Antibody substitutions against a PPC domain-containing protein

The target is a PPC domain-containing protein from Bacillota: MFFHKFGDTYAIRLERGEELAASLKELCVTERVRLGTLSGLGAMDHVVVGVYDLAEKRFCPNVFDEPLEMTGLEGSVTEREGEPYLHIHASFGRADGSVIGGHLSEARVSATAELFLRALAGRVGRVFDEETGLNLLDFRLEG

The starting antibody Fv, with each chain numbered sequentially: VH: EVQLVESGGGLIQPGGSLRLSCAASGLTISLHPMHWVRQAPGKGLEWVSVLEIDDYTYYADSVKGRFTISRNNSKNTLYLQMNSLRAEDTAIYYCARRLITYLDSWGQGTLVTVSS VL: DIQMTQSPSSVSASVGDRVTITCRASQGIRNSLAWYQQKPGKAPQLLIYAADELRSGVPPRFSGSGSGTDFTLTITSLQPEDFASYYCQQLGRNVELTFGGGTKVEIK

In silico complex, binder last:
Amino acid sequence: MFFHKFGDTYAIRLERGEELAASLKELCVTERVRLGTLSGLGAMDHVVVGVYDLAEKRFCPNVFDEPLEMTGLEGSVTEREGEPYLHIHASFGRADGSVIGGHLSEARVSATAELFLRALAGRVGRVFDEETGLNLLDFRLEG
Amino acid sequence: EVQLVESGGGLIQPGGSLRLSCAASGLTISLHPMHWVRQAPGKGLEWVSVLEIDDYTYYADSVKGRFTISRNNSKNTLYLQMNSLRAEDTAIYYCARRLITYLDSWGQGTLVTVSS
Amino acid sequence: DIQMTQSPSSVSASVGDRVTITCRASQGIRNSLAWYQQKPGKAPQLLIYAADELRSGVPPRFSGSGSGTDFTLTITSLQPEDFASYYCQQLGRNVELTFGGGTKVEIK
Repeated sequence: MFFHKFGDTYAIRLERGEELAASLKELCVTERVRLGTLSGLGAMDHVVVGVYDLAEKRFCPNVFDEPLEMTGLEGSVTEREGEPYLHIHASFGRADGSVIGGHLSEARVSATAELFLRALAGRVGRVFDEETGLNLLDFRLEG
Repeated sequence: EVQLVESGGGLIQPGGSLRLSCAASGLTISLHPMHWVRQAPGKGLEWVSVLEIDDYTYYADSVKGRFTISRNNSKNTLYLQMNSLRAEDTAIYYCARRLITYLDSWGQGTLVTVSS
Repeated sequence: DIQMTQSPSSVSASVGDRVTITCRASQGIRNSLAWYQQKPGKAPQLLIYAADELRSGVPPRFSGSGSGTDFTLTITSLQPEDFASYYCQQLGRNVELTFGGGTKVEIK
């Protein structure tokens, strides 16, 4: 991973073989980014995406092991239990032009990825909600 | 060097509960998918559970509703809470780190024996 | 669900022999297959990932091949330390790991 900070924003390049979610989380830990926004694009060859099943309170993952174009990535960086918490959704074009996507759990870079992380001042936490089974934004964080 | 050390195994009666721990060094446990895999005596490997980087959890059907995978990031430790234990849960339990599609690092395992 | 069929379940061989173990997936998995070695009383250890990539430190007498549904692990000159059980594995569509049934390589 290669990156440089310009004002409040990191420009990030991921290299072949790197895993996107772990790389971004590691950057947030080392750079002490506790609140921010993510965007990006790139080429992947392994992704795990899916849709949350509210009735079952379970994420329904799908694994794709094929050449994929990440056509968009949107994410937030917040704080949970004293650590950066990344919440990422992404879309991917397949070789036939169809698009898959959803909540992103992991993605391996096949060539390169271009990402931007904008660090914001302040802190927003996460709180587990039993009704949904999700970690929701918590604006009452004191600390 | 990556090391994974399981503990908390032992002898328990059916219906009992047990919590396994997996202490990690040489890696940050919250940056990788972490798995539990078990092996009954004289049998093959059976996947049990995974905790993904985004904190979502997945379970084999045989343990769903009875087992809970979790971690404590400040202690760099993975857990498996096992409730309503059955004789069929008797096995060596391994924790392992997944890199993309494969388990590159394994602990030495901890034995759980469920019998009357 | 992807099923992994591994064969043979056991093989009896001598030092210096060539041993071949096969693994068949019920659906295409491209090259997303790993091989593990497990010595008696020890944890499994990764030998091969991505069907044919040797883990650092694995002797070159081990090799993997195949793609799609049919995969092979080969030991070209069996050594005393190679008597162990071997497992193939892939990552399922729902992030469940699926293992082959295993192959025990025994001294003849």

All structures and effects described here come from computation, and none has been measured in an experiment.

1. What happens when the starting design takes heavy-chain S30Q in CDR-H1 and light-chain R93K in CDR-L3? Result: the pair is predicted to stabilize the complex greatly and becomes the template. Gln30 keeps serine's hydrogen bond to target Glu83 and rests against target Lys25, replacing a backbone hydrogen bond. Lys93, like arginine, forms a backbone-to-backbone hydrogen bond with target Val63. Heavy-chain Leu31 gains contact with target Ala22, while heavy-chain Ile100 leaves target Glu19. Glutamine's longer reach may help, but the two effects cannot be separated.

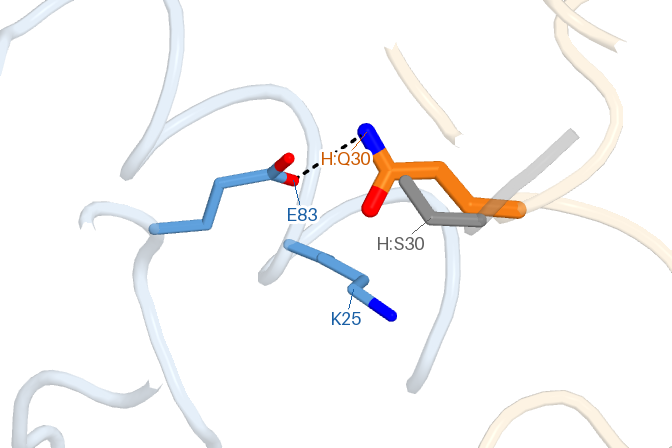
Heavy-chain S30Q near target Lys25 and Glu83, with the old side chain gray, the new one orange and target residues blue. Throughout, dashed lines are the polar contacts of just the one model drawn; only those that persist from model to model count as bonds in the text.

2. How does heavy-chain I53D/D54S, in CDR-H2, compare with the template? Result: it comes out far behind in the prediction. The mutant cannot be placed reliably on the target. In the template, Ile53 lies loosely beside target Glu19, Ala21 and Ala22, and Asp54 hydrogen-bonds to target His103 and Ser105. Shifting the carboxylate by one position could both disrupt those bonds and bring negative charge near Glu19.

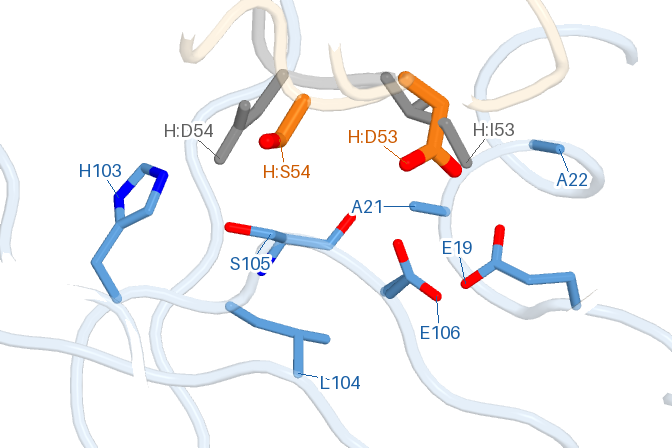
Heavy-chain I53D/D54S laid onto the template's pose, near target Glu19, Ala22, His103 and Ser105.

3. What follows from heavy-chain D55E/I100E with light-chain V95Y? Result: a large destabilization is predicted. No dependable binding mode emerges, so only the old contacts are known. Asp55 forms a salt bridge with target Arg80, Ile100 lies against target His46 and Arg108, and Val95 covers target Val48 and Pro61. Glutamate could in principle preserve the bridge, whereas a charge at 100 or a bulky ring at 95 may upset close nonpolar contacts.

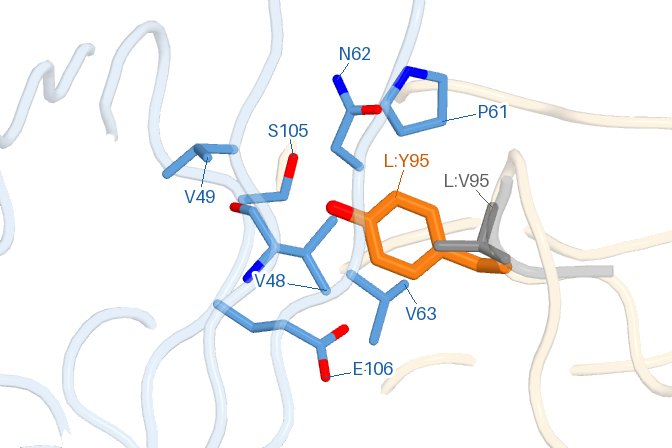
Light-chain V95Y laid onto the template's pose, near target Val48, Pro61 and Val63.

4. What is the effect of heavy-chain I53R together with light-chain R30Y/K93V? Result: the mutant falls far behind the template in the prediction. Its position on the target is uncertain. The template's Arg30, in CDR-L1, hydrogen-bonds to the backbone of target Asp65 and lies along Asp65 and Glu66. Tyrosine removes a positive charge from this acidic patch, arginine at 53 may repel target Lys25, and β-branched valine could disturb the backbone pairing with target Val63. Any of these might contribute.

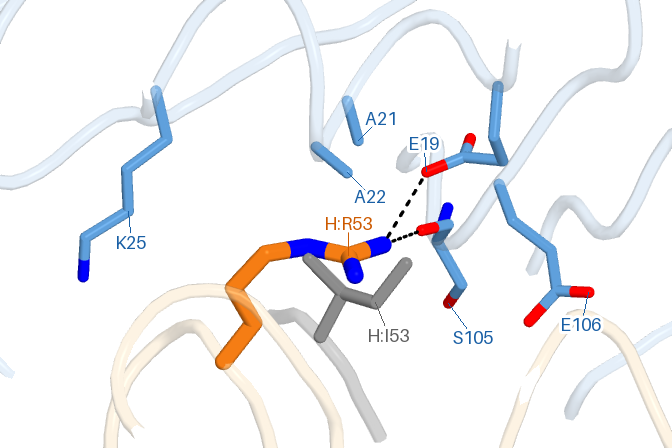
Heavy-chain I53R near target Glu19, Ala22, Lys25 and Glu106.

5. How does the complex respond to heavy-chain I53M/Y56D plus light-chain G92I? Result: these substitutions are predicted to destabilize it severely. The modelling settles on no trustworthy arrangement. In the template, Tyr56 lies against target Phe59 and His103, a ring-rich surface that a small, charged aspartate would cover poorly. Gly92 only grazes target Val63, but isoleucine there could crowd the neighboring backbone bond. Methionine's part is unknown.

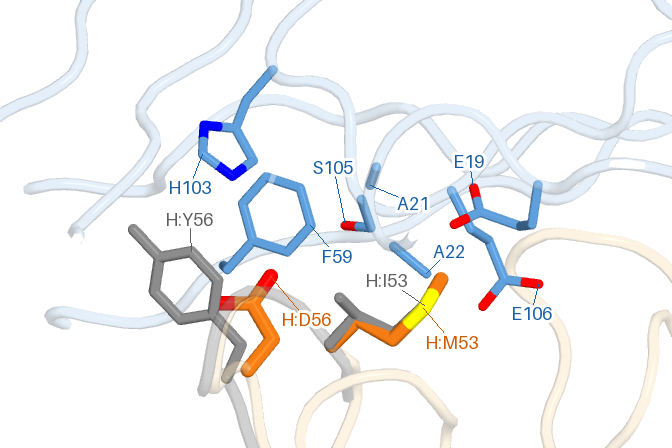
Heavy-chain I53M/Y56D laid onto the template's pose, near target Ala22, Phe59 and His103.

6. What do heavy-chain P33F and light-chain L91W/K93L do together? Result: the prediction puts this mutant far behind. Phe33 presses against target Glu106, which proline only brushed, and Trp91 adds target Val48 to leucine's contact with Val63. However, Leu93 loses the backbone bond to Val63. In the heavy chain, Asp54 loses its bond to target Ser105 while gaining a backbone bond to target Tyr85, and Leu31 leaves target Ala22. The larger rings may gain local contact by displacing the rest of the interface.

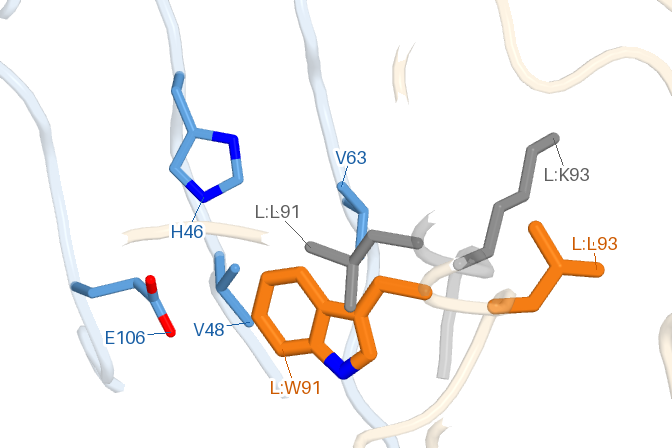
Light-chain L91W/K93L near target His46, Val48, Val63 and Glu106.

7. What does heavy-chain L31I do on its own? Result: it is predicted to destabilize the complex. Leu31 lies along a target helix, touching Ala22, Lys25 and Glu26, whereas Ile31 retains only Ala22. The two side chains are isomers, so shape is the likely explanation: isoleucine branches closer to the backbone and seems to cover the helix less well.

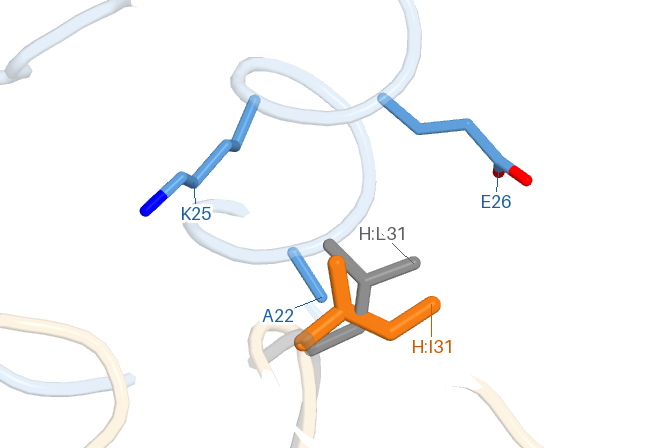
Heavy-chain L31I near target Ala22, Lys25 and Glu26.

8. Where does heavy-chain L31F/Y56F/Y58S stand against the template? Result: it comes out a long way behind in the prediction. No convincing placement is found. Serine removes the Tyr58 ring that lies against target Phe59 and Pro61, phenylalanine at 31 may fit the helix poorly, and Y56F keeps its ring but drops a hydroxyl. Lost aromatic surface at 58 is a plausible cause, though it is not isolated.

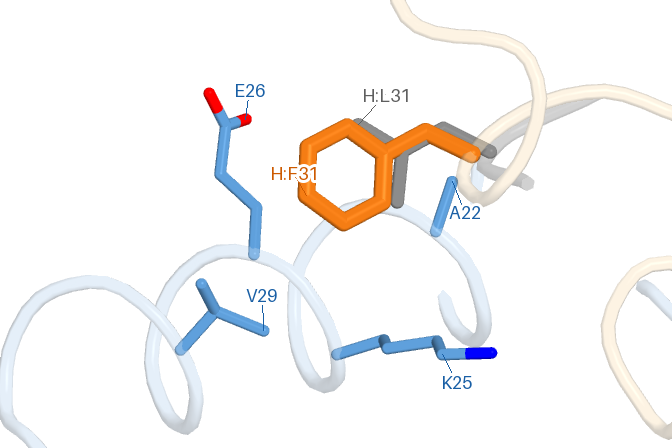
Heavy-chain L31F near target Ala22, Lys25, Glu26 and Val29.

9. What comes of heavy-chain E52L, in CDR-H2? Result: this substitution is predicted to stabilize the complex, and the mutant becomes the template. Glu52 sits close to target Glu106, pairing two negative charges. Leu52 makes only glancing contact with target Ser105 and Glu106, and heavy-chain Tyr56 loses contact with target His103. The gain therefore probably reflects relief of repulsion more than new packing.

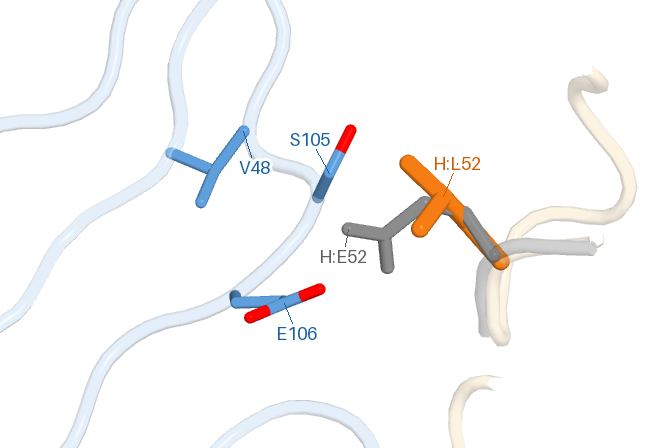
Heavy-chain E52L near target Val48, Ser105 and Glu106.

10. How does heavy-chain D55E/T101N fare with light-chain R55E? Result: predicted stability is essentially unchanged, and the template stays. Heavy-chain Glu55 preserves the salt bridge to target Arg80, suggesting that either acid serves and that D55E was not the main problem in mutant 3. Asn101 hydrogen-bonds to target Asp65, which threonine hardly reached, but light-chain Arg30 loses its bond to that residue's backbone, so the two may offset each other. Light-chain position 55 has no lasting target contact in either form.

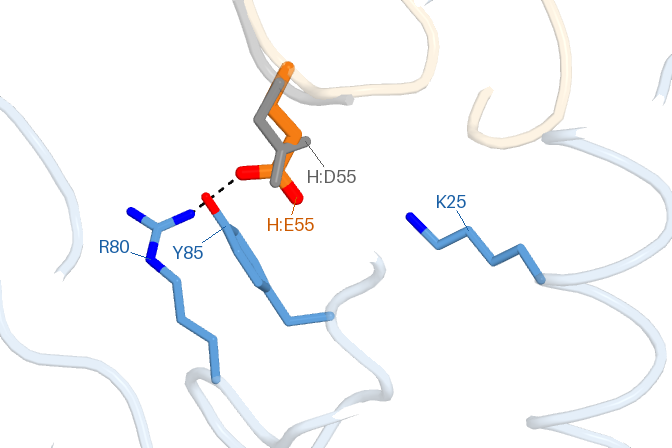
Heavy-chain D55E near target Lys25, Arg80 and Tyr85.

11. What happens with heavy-chain I53Y and light-chain R30H? Result: the pair is predicted to destabilize the complex greatly. In this template, Ile53 makes a backbone hydrogen bond to target Lys25; Tyr53 instead rests against Ala21 and Lys25. His30 only skims target Asp65, losing arginine's hydrogen bond there and its contact with Glu66. Shorter and mostly uncharged, histidine is probably a poor match for this acidic patch, although the tyrosine may also contribute.

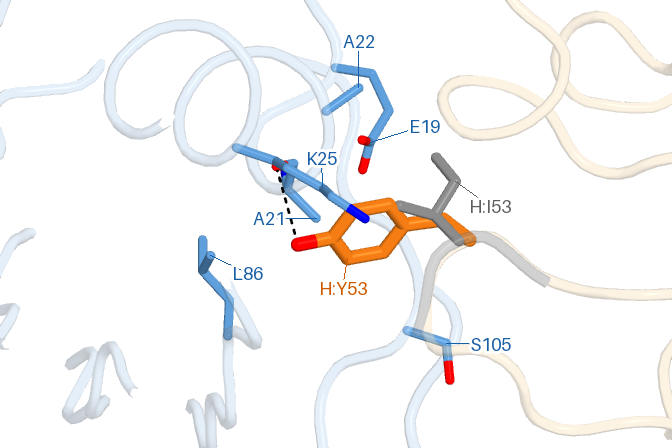
Heavy-chain I53Y near target Ala21, Ala22 and Lys25.

12. What does heavy-chain Y58F/I100V/T101N, spanning CDR-H2 and CDR-H3, do? Result: it comes out ahead in the prediction and is the new template. Phe58 gives up tyrosine's hydrogen bond to the target Phe59 backbone but lies against both Phe59 and Pro61. Neighboring Tyr56 picks up target Tyr52 and His103. Val100 keeps isoleucine's contacts with target His46 and Arg108. Asn101 again bonds to target Asp65, and light-chain Arg30 again loses its bond there, but now forms a salt bridge with target Glu66. Better ring packing and this bridge may explain the gain, which cannot be assigned to one substitution.

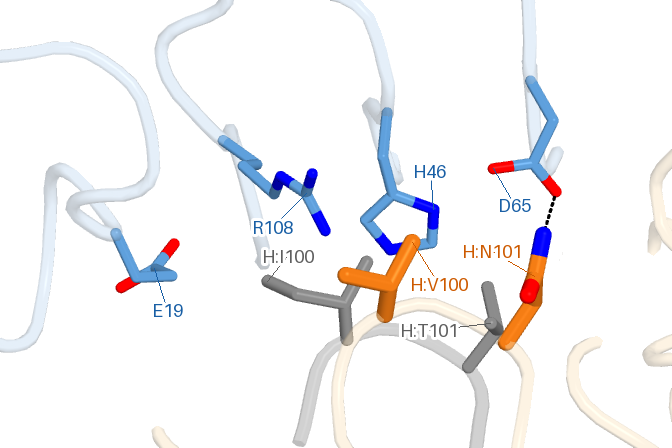
Heavy-chain I100V/T101N near target His46, Asp65 and Arg108.

13. How does heavy-chain L31R/R98Y/N101S compare? Result: a large loss of stability is predicted. Arg31 forms salt bridges with target Glu26 and Glu83 and touches Val29, but abandons leucine's contacts with Ala22 and Lys25. Heavy-chain Gln30 also loses the hydrogen bond it makes to Lys25 in this template. Tyr98 replaces the salt bridge to target Glu106 with a neutral hydrogen bond and packing. Ser101 lets go of target Asp65, which light-chain Ser32 takes up. The new bridges apparently cannot repay these losses.

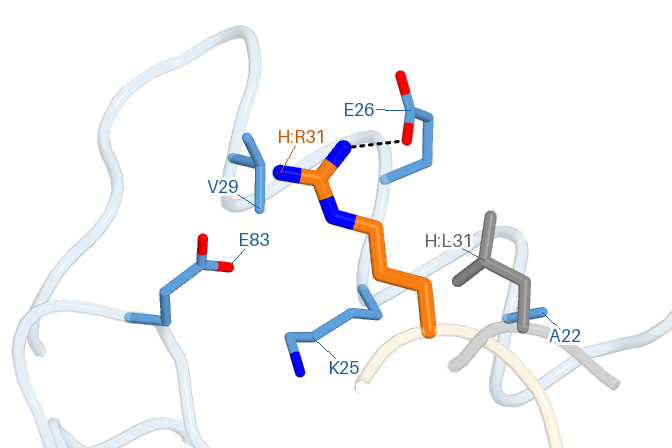
Heavy-chain L31R near target Ala22, Lys25, Glu26, Val29 and Glu83.

14. What is the effect of light-chain K93L/N94G, in CDR-L3? Result: the mutant ends up far behind in the prediction. As in mutant 6, Leu93 loses the backbone bond to target Val63. Position 94 makes only faint contact before and after. Elsewhere, heavy-chain Asn73 and Asn101 lose their bonds to target Glu83 and Asp65, and light-chain Arg30 lies less closely against Glu66. Leucine can form the same backbone bonds as lysine, so a shift in the loop, perhaps helped by flexible glycine, is the likely cause.

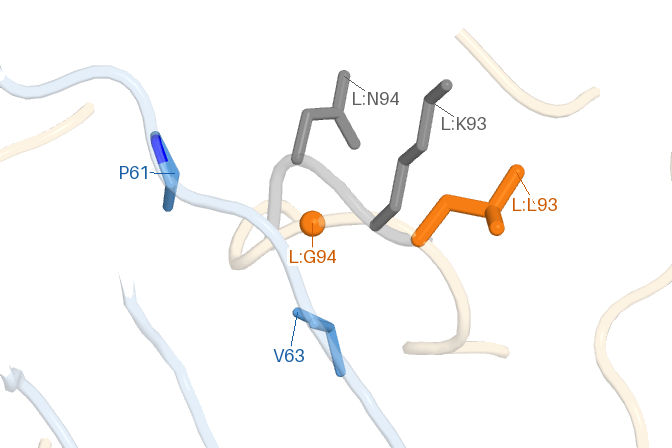
Light-chain K93L/N94G near target Pro61 and Val63.

The best design overall is mutant 12, which carries heavy-chain S30Q/E52L/Y58F/I100V/T101N and light-chain R93K. It comes out far ahead of the start in the prediction, with a confidently modelled interface.

Its sequence: VH: EVQLVESGGGLIQPGGSLRLSCAASGLTIQLHPMHWVRQAPGKGLEWVSVLLIDDYTFYADSVKGRFTISRNNSKNTLYLQMNSLRAEDTAIYYCARRLVNYLDSWGQGTLVTVSS VL: DIQMTQSPSSVSASVGDRVTITCRASQGIRNSLAWYQQKPGKAPQLLIYAADELRSGVPPRFSGSGSGTDFTLTITSLQPEDFASYYCQQLGKNVELTFGGGTKVEIK

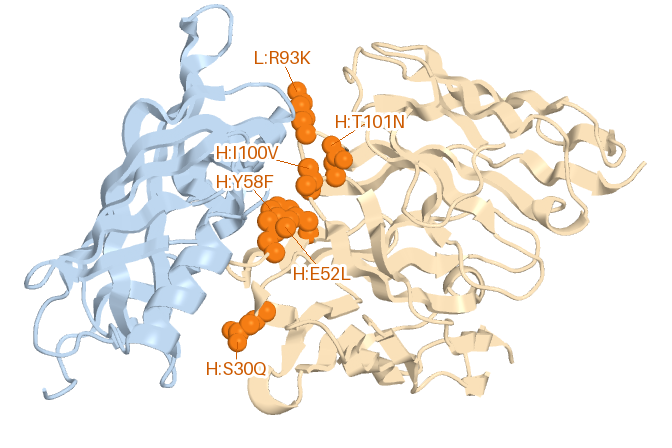
The whole final complex, with the target pale blue, the binder pale orange and side chains that differ from the start as orange spheres.

What does this target want from a binder? In the heavy chain, the predictions favor glutamine at 30 and leucine at 31 against the target helix bearing Ala22 and Lys25, and aromatic rings at 56 and 58 over target Phe59, His103 and Pro61. Asp54 supplies hydrogen bonds to target His103 and Ser105, and an acid at 55 pairs with target Arg80. Near target Glu106, they favor neutral leucine at 52 and arginine at 98. A small aliphatic residue at 100 fits target His46 and Arg108, and asparagine at 101 reaches target Asp65.

In the light chain, they favor arginine at 30 beside target Glu66, modest nonpolar side chains at 91 and 95 over target Val63, Val48 and Pro61, and lysine or arginine at 93, both of which preserve the backbone pairing with Val63.

The predictions most clearly disfavor glutamate at heavy-chain 52 and isoleucine at heavy-chain 31. Replacing heavy-chain Ile53, removing the ring at heavy-chain 56 or 58, taking the charge from light-chain 30 or 93, and adding bulk to CDR-L3 all accompany large predicted losses, though each appears only alongside other substitutions.